The target was ketohydroxyglutarate aldolase from Actinomycetes.

Target sequence: MTSPGERPVGWIVTVDEERTARLDEVVAELQAAGLRVNRVLTSLGMVHGRATEEQLEALRSVDGVVSVDREQEHRISPPDAEVQ

Starting nanobody, numbered sequentially along the chain: DVQLVESGGGSVQAGGSLRLSCAASGKISDSYSVGWFRQAPGKEREGVAAGATKYGITYYADSVKGRFTVSLDNAENTVYLQMNSLKPEDTALYYCAAARYYVDSPDDRSLWDYWGQGTQVTVSS

All structures and binding effects described here came from computation, not from measurement.

Candidate 1 made two mutations in the binder's CDR3, Ser110Tyr and Leu111Val. Ser110 had hydrogen-bonded to Asp24 on a target helix, and Leu111 had rested against Asp24 and Val27. The predicted affinity trailed that of the starting design, which remained the template, the best design so far and the base for further mutations. No reliable binding pose emerged. A lost hydrogen bond or a shorter hydrophobic side chain could each have been responsible.

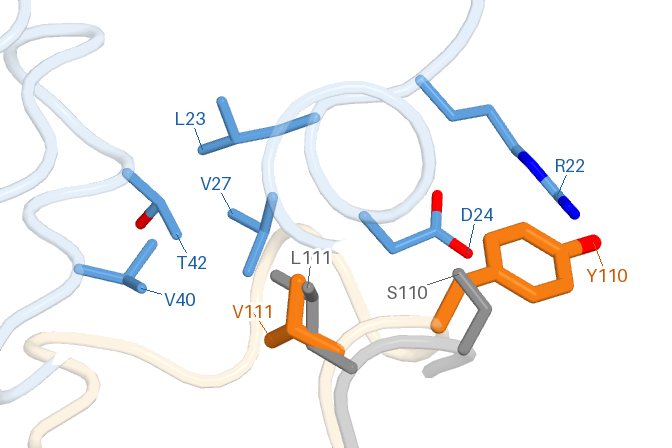
Ser110Tyr and Leu111Val near target Asp24 and Val27, with old side chains gray, new ones orange and target residues blue. In every panel, a dashed line is a polar contact in that particular model; the text goes by what most predictions agree on, which may be fewer bonds.

Candidate 2 combined Tyr102Asn and Asp104Gly in CDR3. Tyr102 had formed backbone hydrogen bonds with Asn38 and Val40 of a target strand, while lying against Arg39 and Leu41. Asp104 had continued the backbone pairing at Val40, touched Leu41 and hydrogen-bonded to Thr42 and Ser43. The variant was predicted to associate less readily than the template. Its placement was uncertain, perhaps because glycine removed a polar side chain and loosened the paired segment.

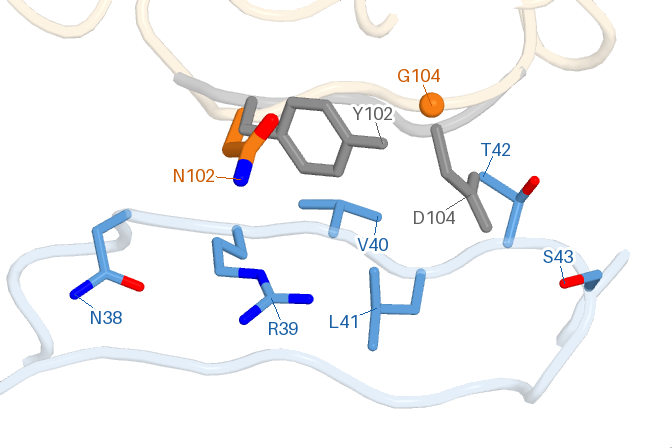
Tyr102Asn and Asp104Gly overlaid on the template pose, beside target Asn38 through Ser43.

Candidate 3 carried Tyr55Trp in CDR2 and Tyr101Met in CDR3. Tyr55 had leaned on the target's Arg39, and Tyr101 had covered Val37, Asn38 and Val40. The computation placed the pair below the template. Without a dependable pose, the effect of enlarging one ring could not be separated from that of removing the other.

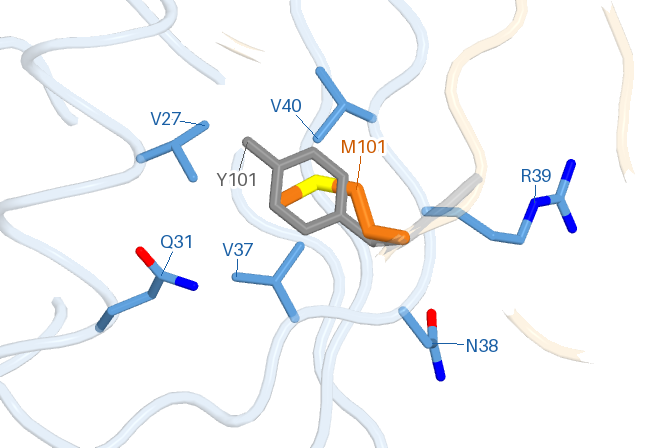
Tyr101Met overlaid on the template pose, near target Val37, Asn38 and Val40.

Candidate 4 paired Ser105Asp with Leu111Tyr in CDR3. Ser105 had only grazed the target's Thr42, whereas Leu111 had sat against Asp24 and Val27. Introducing these mutations decreased the predicted affinity. The model found no convincing complex. Tyrosine may have crowded the helix, or the added negative charge may have been unwelcome near an acidic surface.

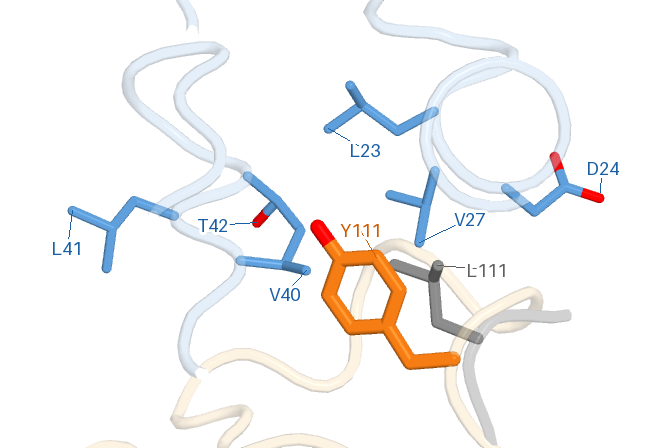
Leu111Tyr overlaid on the template pose, near target Asp24, Val27 and Val40.

Candidate 5 tested Tyr101Met alone, replacing the ring that lay over the target's Val37, Asn38 and Val40. With this mutation, the binder was expected to bind less tightly. Again the pose was unresolved. Methionine is hydrophobic but flexible, so the result suggested that this patch preferred a broad, rigid ring.

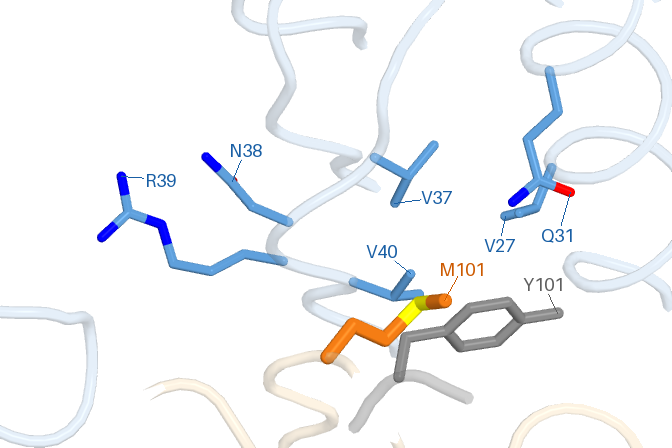
Tyr101Met beside target Val37, Asn38 and Val40.

Candidate 6 was Tyr102Gly, at the residue that paired with the target's Asn38 and Val40 and touched Arg39 and Leu41. Its predicted affinity fell short of the template's. No trustworthy pose was obtained. Glycine can still make backbone hydrogen bonds, but it offers no side chain for packing, and its flexibility probably made the pairing more costly.

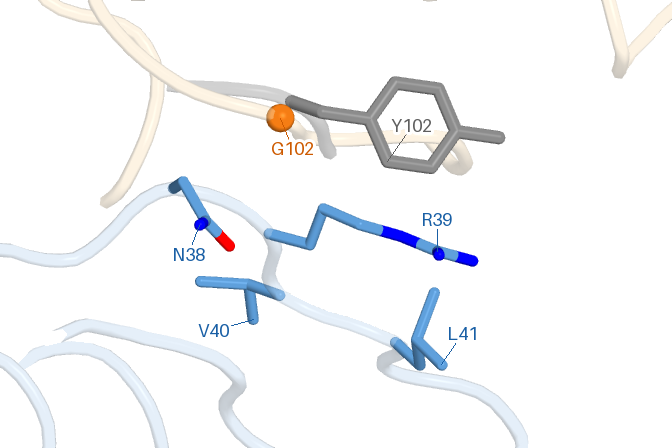
Tyr102Gly overlaid on the template pose, along target Asn38 through Leu41.

Candidate 7 introduced Asp108Tyr in CDR3, where the binder's aspartate had sat close to the target's Asp24. This variant was predicted to associate far more readily and became the template. Tyr108 hydrogen-bonded to the backbone of Thr20 and nestled against Ala21, Leu23, Asp24 and Thr42. The binder's Ser105 also gained a hydrogen bond to Thr42. One mutation had probably done two jobs, relieving repulsion between like charges and filling space where the target's loop met its helix.

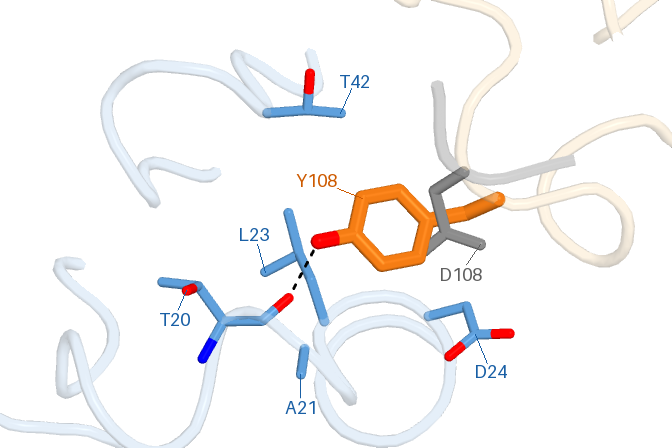
Asp108Tyr among target Thr20, Ala21, Leu23, Asp24 and Thr42.

Candidate 8 applied Tyr102Gly and Asp104Ala to the new template. Both original residues had paired with the target strand, and Asp104 had also hydrogen-bonded to Thr42 and Ser43. The prediction put the variant far below the template. It had no well-defined pose, which suggested that Tyr108 could not compensate for a disrupted strand contact.

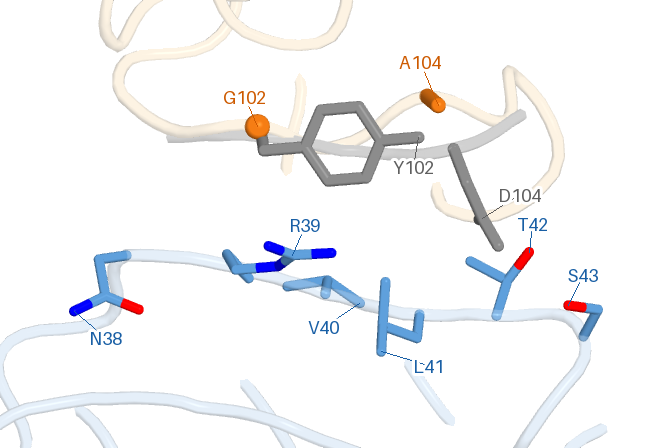
Tyr102Gly and Asp104Ala overlaid on the template pose, beside target Asn38 through Ser43.

Candidate 9 combined Ala52Ser in CDR2 with Ser110Arg and Trp112Tyr in CDR3. Only Ser110 had held a steady target contact, its hydrogen bond to Asp24. Together the mutations increased the predicted affinity, and all three entered the template. Arg110 formed salt bridges with Asp24 and Glu25, and Tyr108 now also lay against Thr20. Ser52 and Tyr112 made no lasting contact. Charge complementarity with the acidic helix was the likeliest explanation, although the arginine was never tested alone.

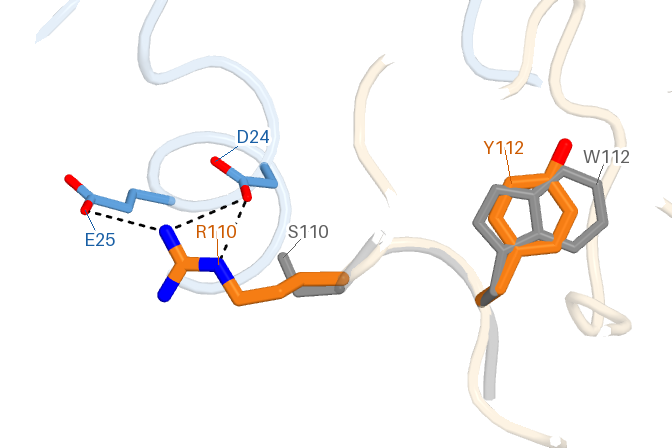
Ser110Arg and Trp112Tyr, shown with target Asp24 and Glu25.

Candidate 10 joined Tyr32Asp in CDR1 with Tyr102Gln. Tyr32 had no persistent target contact, while Tyr102 had paired with Asn38 and Val40 and touched Arg39 and Leu41. The binder was expected to bind more tightly, and both mutations were carried forward.

Gln102 kept the backbone bonds and the Arg39 contact but no longer reached Leu41, and Asp32 stayed off the interface. The binder's Tyr55 gained packing against Arg39, and Leu111 against Val40, while Asp104 lost its bonds to Ser43 and its packing on Thr42. These mixed changes did not clearly explain the gain, but they indicated that position 102 could do without a ring.

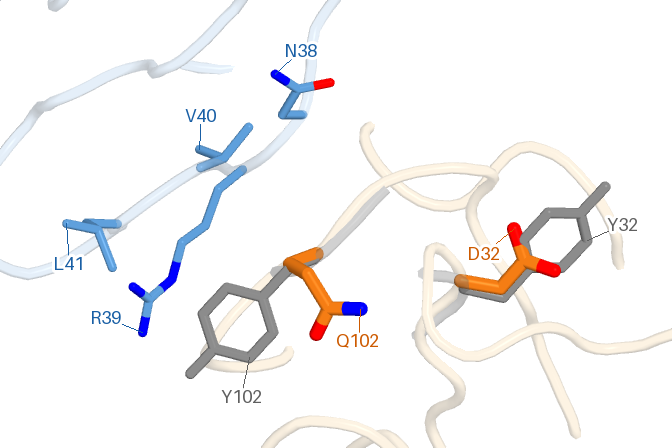
Tyr102Gln and Tyr32Asp, shown with target Asn38 through Leu41.

Candidate 11 was Val103Ile, at a CDR3 residue that only brushed the target's Val40 and Thr42. Its predicted affinity roughly equaled the template's, and valine was retained. Isoleucine made the same glancing contacts, although the binder's Asp104 again packed against Thr42. The extra carbon apparently found little to bury.

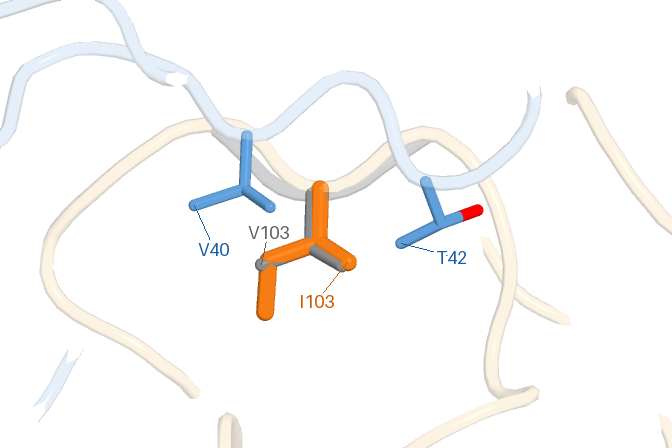
Val103Ile beside target Val40 and Thr42.

Candidate 12 carried Tyr101Asp, Tyr108Glu and Leu111Ile. Tyr101 had covered the target strand, Tyr108 had sat by Thr20 through Asp24, and Leu111 had touched Asp24, Val27 and Val40. The variant was predicted to associate far less readily than the template. No credible pose remained. Acids had replaced both rings, probably sacrificing packing and restoring repulsion near Asp24, though the individual effects were unknown.

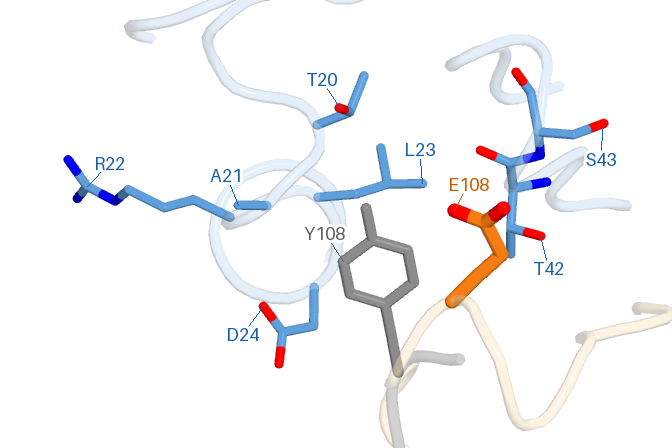
Tyr108Glu overlaid on the template pose, near target Thr20 through Asp24 and Thr42.

Candidate 13 combined Tyr55Asn, Asp104Ala and Tyr108Gly. Tyr55 had by then been hydrogen-bonded to the target's Arg39, Asp104 to Val40 and Thr42, and Tyr108 to Thr20. The computation placed this set far below the template. The binder could not be positioned reliably, plausibly because side chains had been shortened across the interface at once.

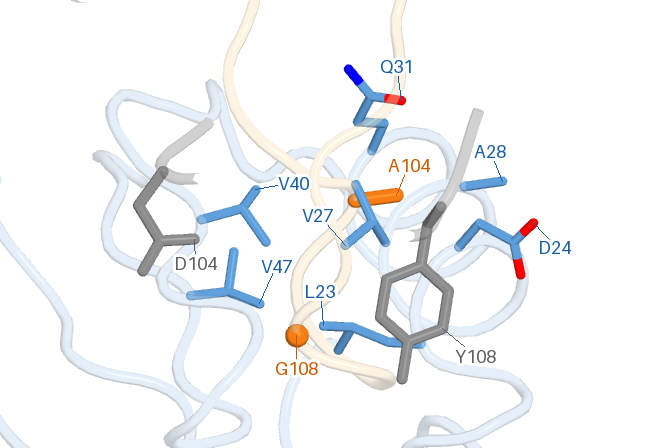
Tyr108Gly and Asp104Ala overlaid on the template pose, with target Leu23, Asp24, Val27 and Val40.

Candidate 14 made Arg110Pro and Leu111Trp. Arg110 had formed salt bridges with the target's Asp24 and Glu25, and Leu111 had touched Asp24, Val27 and Val40. Introducing the pair sharply decreased the predicted affinity.

Pro110 still touched Asp24 but formed no salt bridges, while Trp111 reached additionally to Leu23 and Thr42. The binder's Gln102 and Asp104 gained hydrogen bonds, Tyr55 and Ser105 lost theirs, and Tyr108 slipped off Leu23. The wider reach of tryptophan therefore did not rescue the design. Lost charge pairing, proline's backbone constraint and crowding were all possible causes.

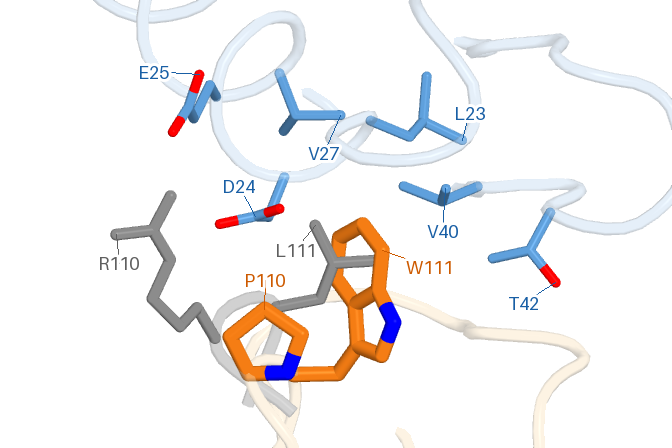
Arg110Pro and Leu111Trp near target Leu23, Asp24, Glu25, Val27 and Val40.

Candidate 15 brought together Tyr101Val, Gln102Arg and Asp104Leu, whose original residues had lined the target from Val37 to Thr42. With these mutations, the binder was expected to bind far less tightly. The pose was indeterminate. Valine offered less surface, arginine put a positive charge near the target's Arg39, and leucine lacked a polar group for Thr42, so any of them could have contributed.

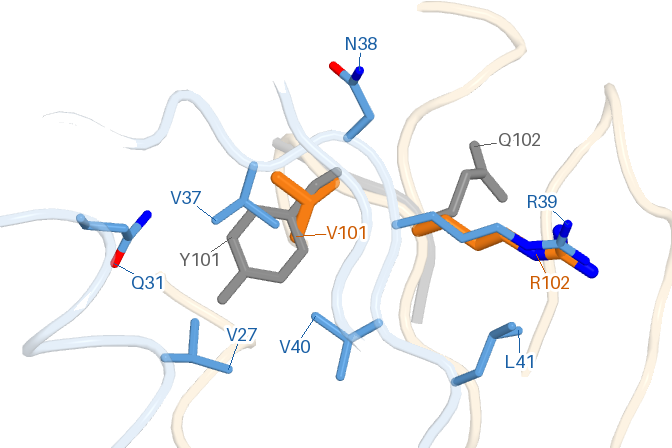
Tyr101Val and Gln102Arg overlaid on the template pose, along target Val37 through Leu41.

Candidate 16 was Tyr101Asn, replacing the ring over the target's Val37, Asn38 and Val40. Its predicted affinity trailed the template's by a wide margin. Asn101 still touched Val37 and Asn38 but no longer reached Val40. Together with the methionine result, this suggested that the site needed the breadth of an aromatic side chain.

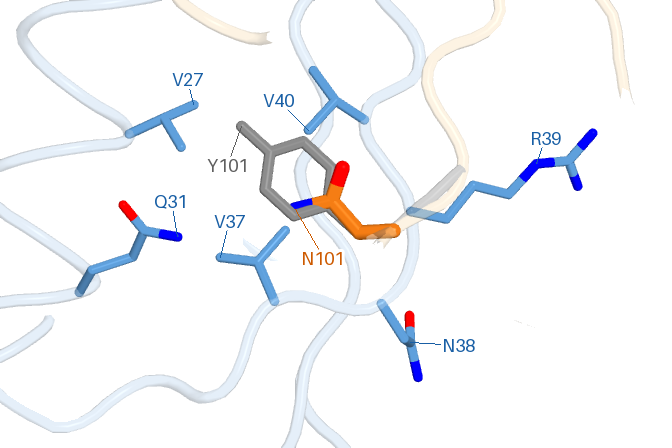
Tyr101Asn beside target Val37, Asn38 and Val40.

The best design overall was candidate 10, carrying Tyr32Asp, Ala52Ser, Tyr102Gln, Asp108Tyr, Ser110Arg and Trp112Tyr. It was predicted to bind far better than the starting nanobody, and its interface was modelled with confidence.

Final sequence: DVQLVESGGGSVQAGGSLRLSCAASGKISDSDSVGWFRQAPGKEREGVAAGSTKYGITYYADSVKGRFTVSLDNAENTVYLQMNSLKPEDTALYYCAAARYQVDSPDYRRLYDYWGQGTQVTVSS

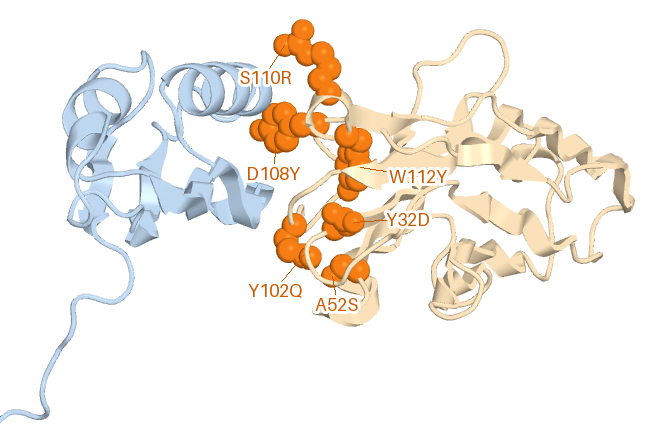
The final complex, with the target pale blue, the binder pale orange and the mutated side chains as orange spheres.

Along the target strand, the predictions favored backbone pairing through binder positions 102 and 104, flanked by Tyr101 over Val37 and Val40 and by Tyr55 against Arg39. Glutamine or tyrosine served at 102, while Asp104 and Ser105 supplied hydrogen bonds to Thr42. At the acidic helix, they favored tyrosine at 108, the clearest single gain, with a positive arginine at 110 and a medium-sized hydrophobic leucine at 111. Support for the choices at 55, 104, 105, 110 and 111 came only from contacts and combined mutations.

The predictions argued against an acid at 108 beside the target's Asp24, glycine in the paired segment, and loss of the ring at 101. Variants with bulky aromatics at 111 also fared poorly, though always alongside another mutation.